Mutating a minibinder against a bacterial DUF4286 family protein

The target, a bacterial DUF4286 family protein or possibly one domain of it: MDLYHIWCNLEPGTSDVEFCAAVDAYLGALRAEGRIAGHRITRRKLGLGPRELGEFHVAIEVEDLAQLDRAFLEVSTRGGPIEALHRAVNQHARDLSFALYRDFPDAGRRRGGELF

The starting design, a helical minibinder of 94 residues: SDEERRDAYLRQFEAYDSELQAALKNGGPKSPAYQAVVDKIKALYRSFAKEFPGTPIEYLVKLFVLQLEIEANGGLTEEQVEAYREVHNAILSL

This is the structural model for those sequences.
Amino acid sequence: MDLYHIWCNLEPGTSDVEFCAAVDAYLGALRAEGRIAGHRITRRKLGLGPRELGEFHVAIEVEDLAQLDRAFLEVSTRGGPIEALHRAVNQHARDLSFALYRDFPDAGRRRGGELF
Amino acid sequence: SDEERRDAYLRQFEAYDSELQAALKNGGPKSPAYQAVVDKIKALYRSFAKEFPGTPIEYLVKLFVLQLEIEANGGLTEEQVEAYREVHNAILSL
């Protein structure tokens, strides 16, 4: 399982609740179509963390790079509701940054899987 | 199919990333085993970028390769800094 992380700030005047509902609708649609495995939306707590990261954090779960690739392609090739949802989210987000993480331990570094 | 070929490339990148991390742990970044895996990753990327250029996933893999080149050189050339910046901005525009 891989985690594609996005941090962002909201455009001034953007409703935080409406933004999160839009992200939830967009990623929920991708999940329903099997394009991602899950998602989670979080917000900075107590102001803690590096200043270069945005206030909102979206974690997108994918099985592997192949699923991530399909998620990217489907957004760019679909008209109608999914593209409209993606555009609505992108218009309200600023200062985006990303990171890609994978599950650890993995098969090569798991305790009990370190034969010899 | 194109999808099967893309999937095969991506699975191979995942396998090489795991092999690279093992080689890093066992011998460090200057070890022959580590350097051999880096060369394999670069070759795979060149083939991948020829067949499937200009997509977000191709940009992510390009960043992976650029990072390996940065670590190998002990720093960045001006050309590499510009390439890194271009790819990073392209991903953020998606």
């Amino acid at each position: 399982m891989d985690l594609y992380h996005i941090w962002c700030n909201l455009e001034p005047g953007t409703s935080d609740v409406e933004f999160c509902a839009a992200v939830d609708a967009y990623l929920g649609a991708l999940r329903a179509e099997g394009r991602i495995a899950g998602h989670r939306i979080t917000r900075r707590k107590l102001g803690l963390g590096p200043r270069e990261l945005g206030e909102f954090h979206v974690a997108i779960e994918v099985e592997d790079l192949a699923q991530l690739d399909r998620a990217f392609l489907e957004v760019s090739t679909r008209g109608g509701p999914i593209e409209a949802l993606h555009r609505a989210v992108n218009q309200h987000a600023r200062d985006l940054s990303f990171a890609l993480y994978r599950d650890f331990p993995d098969a090569g570094r798991r305790r009990g899987g370190e034969l010899f | 199919s194109d999808e099967e070929r893309r999937d095969a490339y991506l699975r191979q990148f995942e396998a090489y990333d795991s092999e690279l991390q093992a080689a890093l742990k066992n011998g460090g970044p200057k070890s022959p085993a580590y350097q051999a895996v880096v060369d394999k990753i670069k070759a795979l990327y060149r083939s991948f970028a020829k067949e499937f250029p200009g997509t977000p996933i191709e940009y992510l893999v390009k960043l992976f390769v650029l990072q390996l080149e940065i670590e190998a050189n002990g720093g960045l050339t001006e050309e590499q800094v510009e390439a890194y910046r271009e790819v990073h901005n392209a991903i953020l525009s998606l």

The site on the target combined a helical stretch from Leu65 to Leu73, strand residues including Tyr4, Phe98 and Arg102, and loop residues such as Arg109 and Phe116. The binder met it with its first, third and fourth helices. All structures and binding effects here came from computer models, and none was measured. Each design was made from the best one so far, the parent, and compared with it.

The first design, P56F, was predicted to bind better. In the binder's third helix, Pro56 had touched only the target's Phe72, whereas phenylalanine also reached Tyr4 and Leu68. The larger ring probably covered this hydrophobic patch more fully. Elsewhere, binder Leu60 lost touch with target Phe72, and binder Ala22 met target Phe116. This design became the parent.

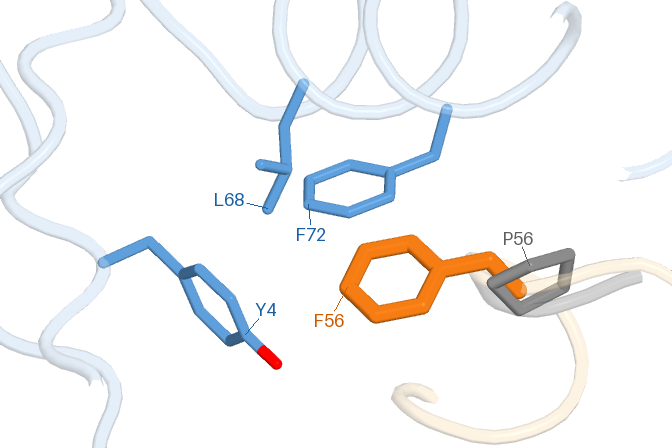
P56F beside target Tyr4, Leu68 and Phe72, with the old side chain in gray, the new one in orange and target residues in blue. The close-ups each come from a single predicted structure, whose polar contacts are dashed; a bond that most other predictions lack is treated as absent in the text.

F56S/K62H was predicted to weaken binding greatly. Serine kept the contact with the target's Phe72 but gave up Tyr4 and Leu68, while binder position 62 had no lasting contact as either lysine or histidine. Losing the ring was the likelier cause, although the mutations were not tried separately.

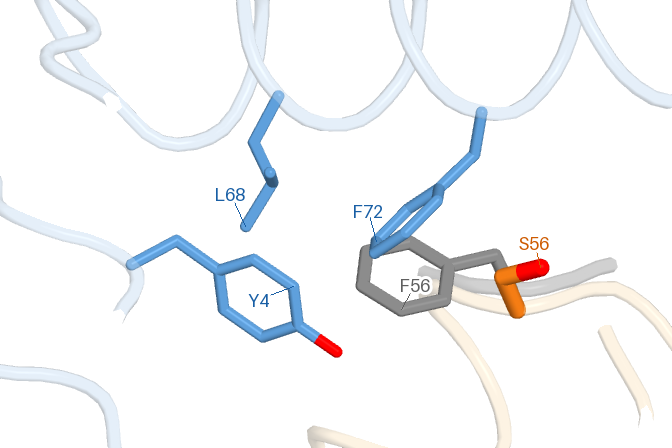
F56S with target Tyr4, Leu68 and Phe72.

A90E, in the binder's fourth helix, was expected to reduce affinity. Neither alanine nor glutamate made steady contact with the target, so the contacts offered no explanation.

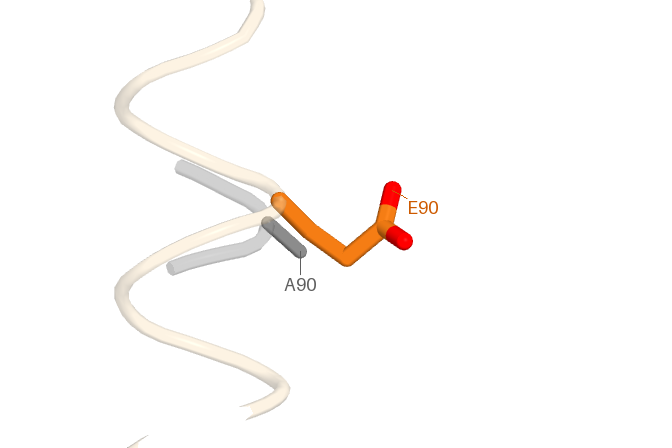
A90E, with no target residue near enough to be drawn.

Q21N/A22Y, in the first helix, was predicted to leave binding about the same. Binder Gln21 had only grazed the target, but asparagine hydrogen-bonded to its Arg102, and tyrosine at 22 lay against its Arg109 as well as Phe116. Binder Asp17 and Ser18 also gained contacts, while binder Lys25 left target Arg109 and Phe116. The added contacts brought no net benefit, and the parent was kept.

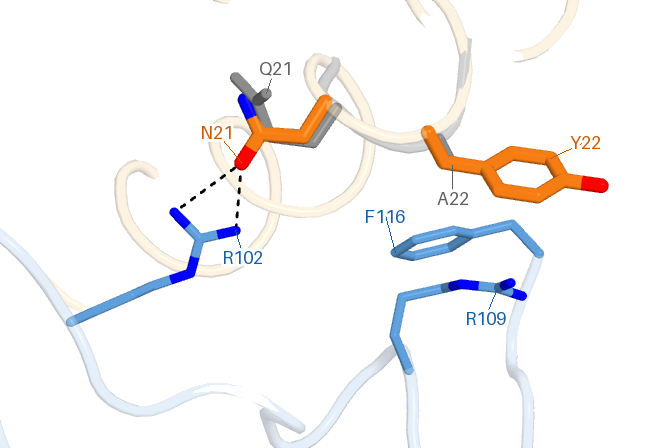
Q21N/A22Y with target Arg102, Arg109 and Phe116, the old binder laid onto the new pose.

For L10V, the prediction was much worse binding. Leu10, in the binder's first helix, had rested against the target's Leu65, Ala66 and Asp69, and the shorter valine reached only Leu65. Binder Glu14 also lost its hydrogen bond to the backbone of target Leu65, and binder Leu60 moved from target Phe98 to Leu100. Leucine's shape apparently helped to seat the binder against the target helix.

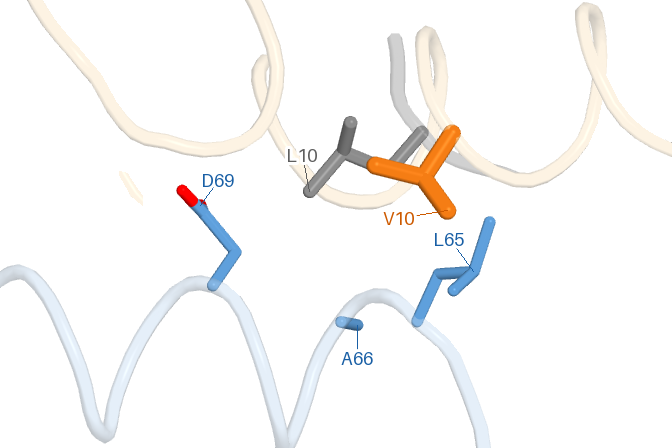
L10V with target Leu65, Ala66 and Asp69.

L60H was predicted to be highly damaging. Leu60, in the binder's third helix, had leaned on the target's Phe98. Histidine kept that contact and both touched and hydrogen-bonded to target Tyr4. One plausible reading was that the new bond could not repay the cost of taking a polar ring out of water and placing it among aromatic side chains.

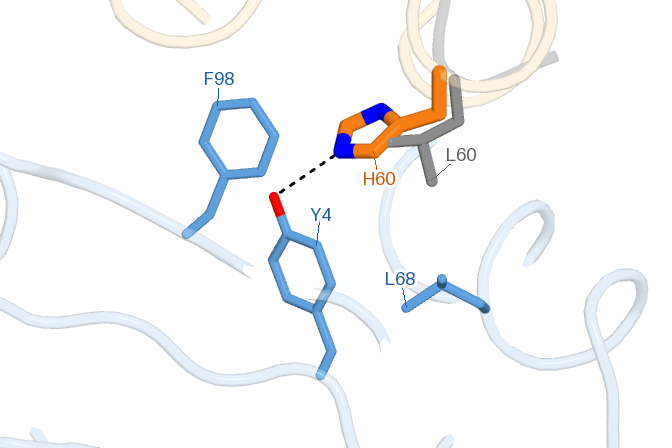
L60H with target Tyr4, Leu68 and Phe98.

With E14Q, affinity was expected to fall sharply. Glu14, in the binder's first helix, had lain against the target's Leu65 and hydrogen-bonded to its backbone, close to the negative charges of target Asp2 and Asp64. Glutamine kept both interactions with Leu65 and removed the apparent repulsion, which might have seemed a good trade. A charged carboxylate may accept a backbone hydrogen bond more strongly than an amide does, but the contacts, including a lost one between binder Lys25 and target Phe116, did not explain so large an effect.

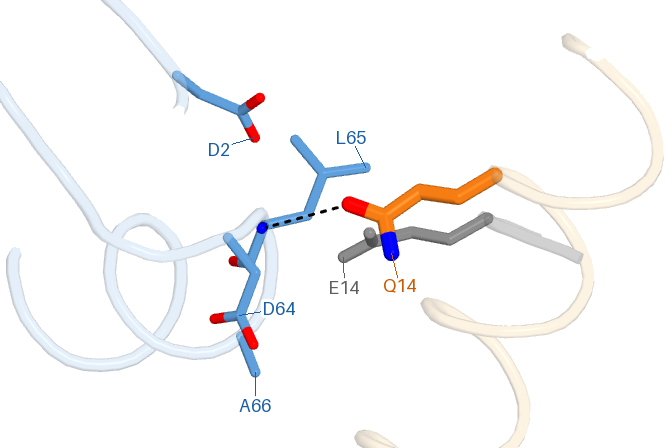
E14Q with target Asp2, Asp64, Leu65 and Ala66.

L10K was predicted to bind far worse. The model could not place this binder reliably, so its contacts could not be read. Despite the target's acidic Asp69 nearby, a charged side chain presumably made a poor substitute for leucine against target Leu65 and Ala66.

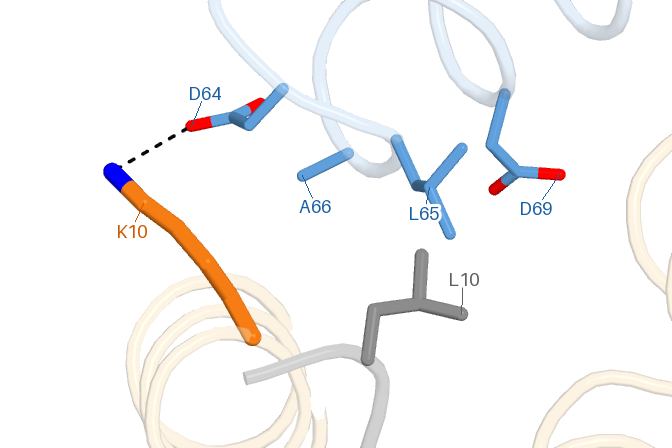
L10K with target Asp64, Leu65, Ala66 and Asp69.

L60V/H88N was predicted to weaken binding. Binder Leu60 and His88, the latter in the fourth helix, had both rested on the target's Phe98. Valine left it and just brushed target Leu100, while asparagine hardly touched Phe98. Thinner coverage of that ring may have been the cost, but it could not be assigned to either mutation alone.

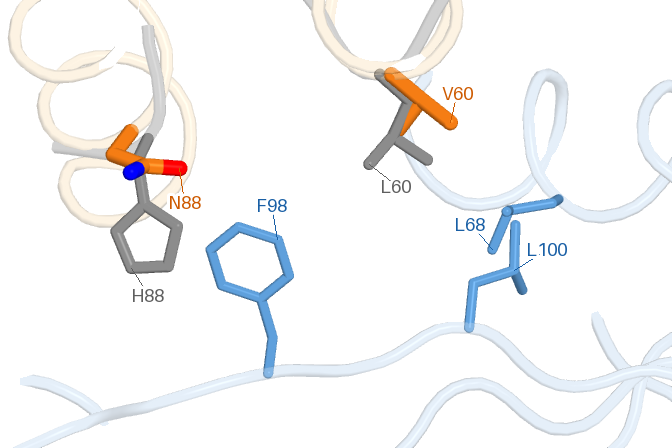
L60V/H88N with target Leu68, Phe98 and Leu100.

The design carrying F56Y was expected to have much lower affinity. Tyrosine still lay against the target's Tyr4 and Phe72, and added a hydrogen bond to Tyr4, but lost Leu68. Accommodating the hydroxyl probably drew the ring out of its best hydrophobic fit. As at binder position 60, a hydrogen bond to target Tyr4 came with a poorer prediction.

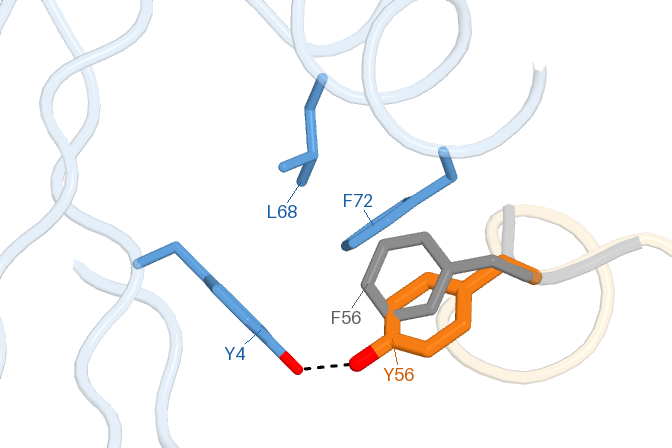
F56Y with target Tyr4, Leu68 and Phe72.

D7M/F56V was predicted to damage binding severely. Asp7, in the binder's first helix, had formed a salt bridge with the target's Arg70 while sitting near its Asp69, and methionine exchanged these for a contact with target Ala66. Valine at 56 touched only target Phe72, as proline and serine had. Either the missing bridge or the missing ring could have been responsible, or both.

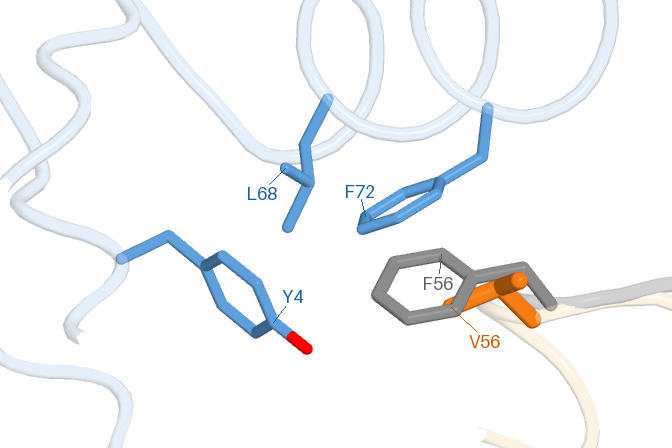
F56V with target Tyr4, Leu68 and Phe72.

E14D was predicted to bind worse. Aspartate kept the charge but, being one carbon shorter, no longer held the target's Leu65 or its backbone. It instead formed a salt bridge and a backbone hydrogen bond with target Arg102, which binder Asp17 also paired with. These gains apparently did not make up for glutamate's reach to Leu65.

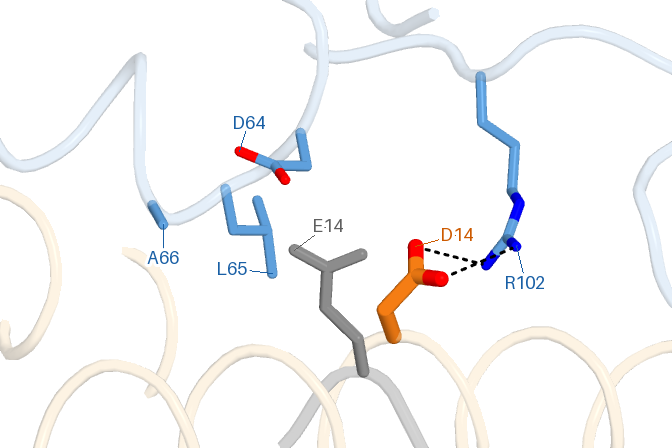
E14D with target Asp64, Leu65, Ala66 and Arg102.

I57M/H88N was expected to enhance affinity. In the parent's third helix, Ile57 had touched the target's Leu65 and Asp69, and methionine added Leu68, while asparagine at 88 again only skimmed target Phe98. Binder Thr55 gained a contact with target Leu73, and binder Leu94 with target Phe72. The long, flexible methionine may have fitted the target helix more closely, though neither mutation was tested alone. Both were carried forward with Phe56 in the new parent.

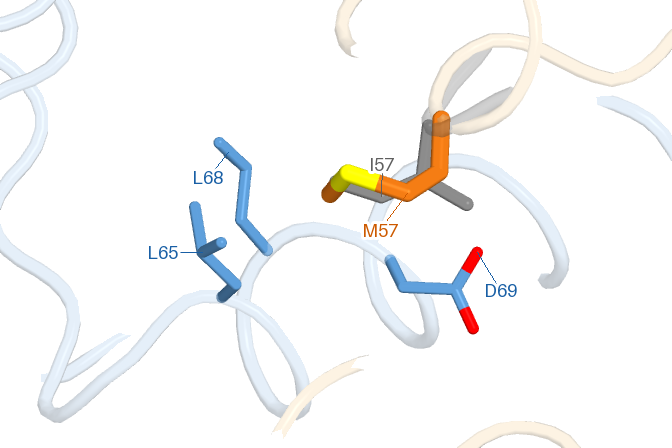
I57M with target Leu65, Leu68 and Asp69.

L10F/E14L was predicted to weaken binding drastically. It replaced both first-helix residues that had held the target's Leu65, and no dependable binding arrangement emerged. Phenylalanine may have been too bulky, and leucine's side chain could not make glutamate's hydrogen bond, but these remained untested explanations.

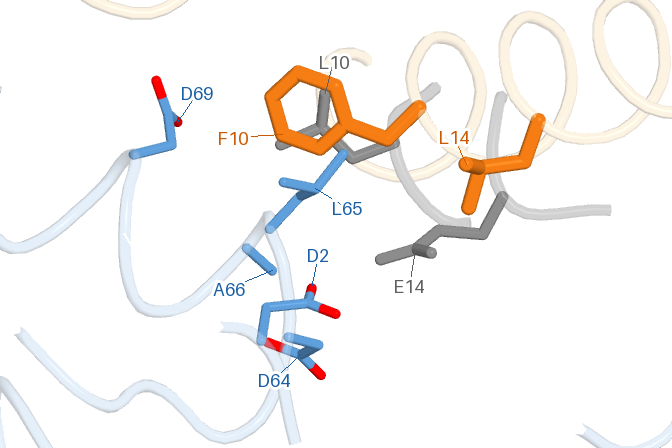
L10F/E14L with target Asp2, Asp64, Leu65, Ala66 and Asp69.

For E14A, affinity was expected to drop. Alanine made no lasting contact, giving up both the packing and the hydrogen bond at target Leu65, and binder Lys25 no longer lay against target Arg109 and Phe116. Curiously, the predicted penalty was milder than glutamine's had been in the earlier parent, so the hydrogen bond alone could not account for glutamate's advantage.

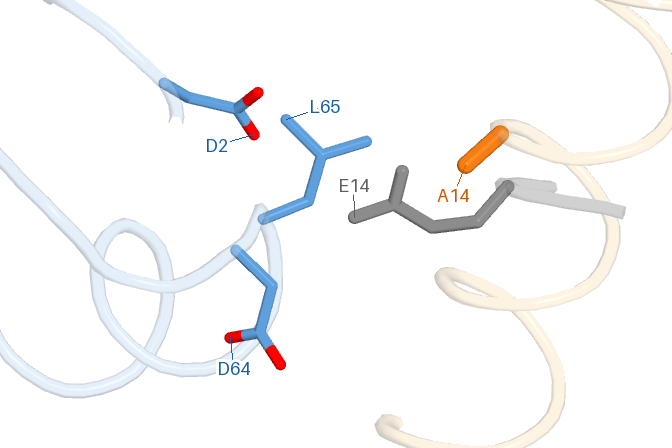
E14A with target Asp2, Asp64 and Leu65.

E14K was predicted to bind much worse. Lysine formed a salt bridge with the target's Asp64, but lost the hold on Leu65, and the binder shifted. Its Leu10 also left target Leu65, while its Phe13 and Asp17 met target Phe116 in place of its Ala22. Pairing opposite charges seemed to have cost the binder a better overall fit.

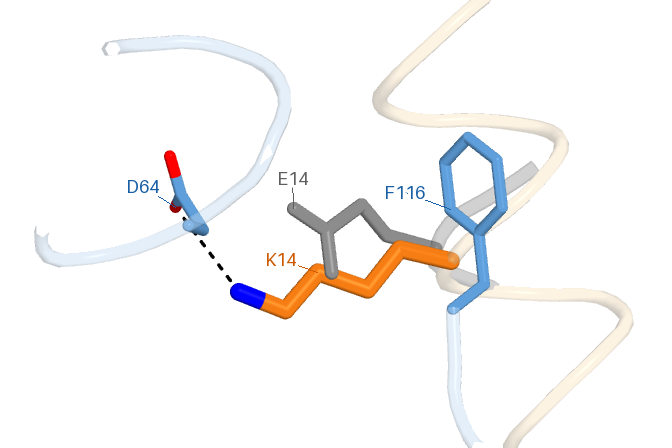
E14K with target Asp64 and Phe116, the old binder laid onto the new pose.

K25I was predicted to be tolerated, with binding essentially unchanged. Like lysine, isoleucine at this first-helix position lay against the target's Arg109 and Phe116, and it removed the positive charge next to Arg109. That apparent repulsion probably mattered little, and the parent stayed as it was.

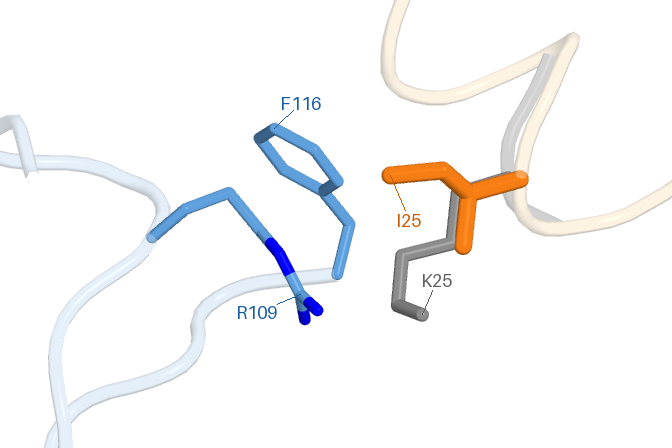
K25I with target Arg109 and Phe116.

R6N was expected to reduce affinity substantially. Arg6, in the binder's first helix, had formed a salt bridge with the target's Asp69 and lain against its Leu73. Asparagine offered only a hydrogen bond to Asp69, and binder Thr55 also lost target Leu73. Arginine's charge and long side chain likely both contributed here.

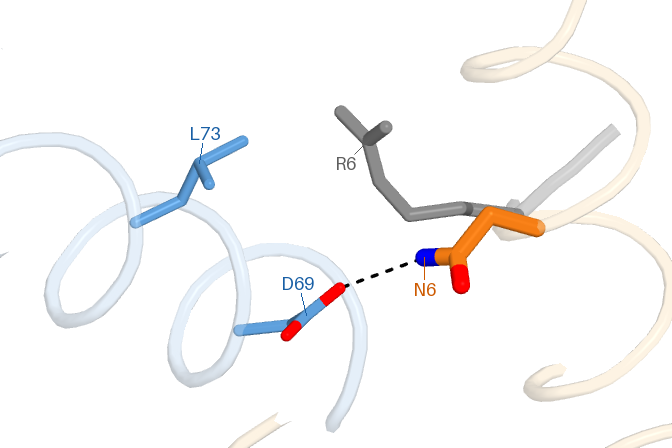
R6N with target Asp69 and Leu73.

E3R was predicted to strengthen binding. Glu3, near the start of the binder's first helix, had formed a salt bridge with the target's Arg70, and arginine simply packed against that residue. Arginines can stack despite their like charges, and binder Asp7 still supplied a salt bridge to target Arg70, but the contacts did not clearly explain the gain. The mutation was kept.

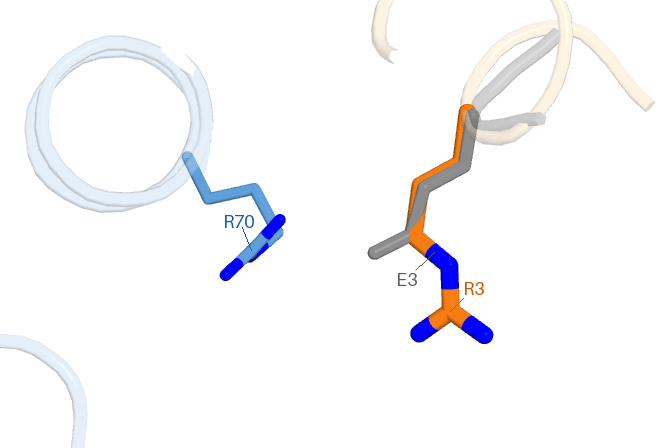
E3R with target Arg70.

That design was the best overall. It carried E3R/P56F/I57M/H88N, had a confidently modelled interface and was predicted to bind far better than the starting design.

Its sequence was: SDRERRDAYLRQFEAYDSELQAALKNGGPKSPAYQAVVDKIKALYRSFAKEFPGTFMEYLVKLFVLQLEIEANGGLTEEQVEAYREVNNAILSL

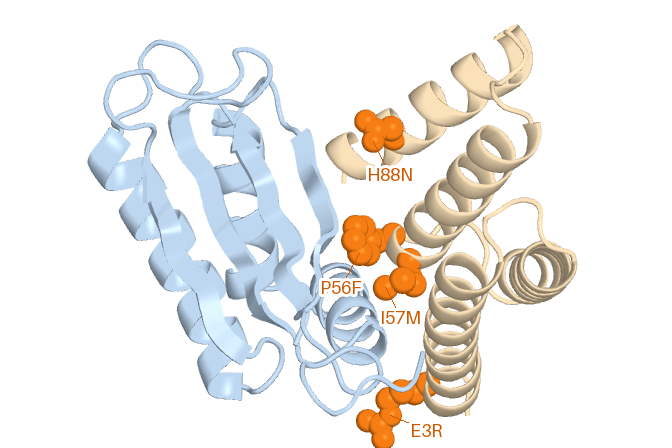
The whole final complex, with the target in pale blue, the binder in pale orange and side chains that differ from the start as orange spheres.

Taken together, the predictions favored closely fitted hydrophobic side chains around the target's helix from Leu65 to Leu73 and the neighboring strands. They favored phenylalanine at binder position 56 to span target Tyr4, Leu68 and Phe72, leucine at 10 against target Leu65 and Ala66, and leucine at 60 against target Phe98. Methionine at 57 reached target Leu68, although its predicted benefit was seen only together with asparagine at 88.

Among the polar positions, they favored arginine at binder position 6 to pair with target Asp69, and glutamate at 14, over every replacement tried, to meet the backbone of target Leu65. Beside target Arg70, they preferred arginine to glutamate at binder position 3, with binder Asp7 in place. The substitutions tried at binder positions 21, 22 and 25, near target Arg109 and Phe116, made little predicted difference.

The predictions argued against shrinking the hydrophobic anchors, putting polar groups into them for a hydrogen bond to target Tyr4, or changing binder Glu14 merely because acidic residues lay nearby. For this target, they favored preserving a close fit over adding a hydrogen bond or salt bridge at its expense.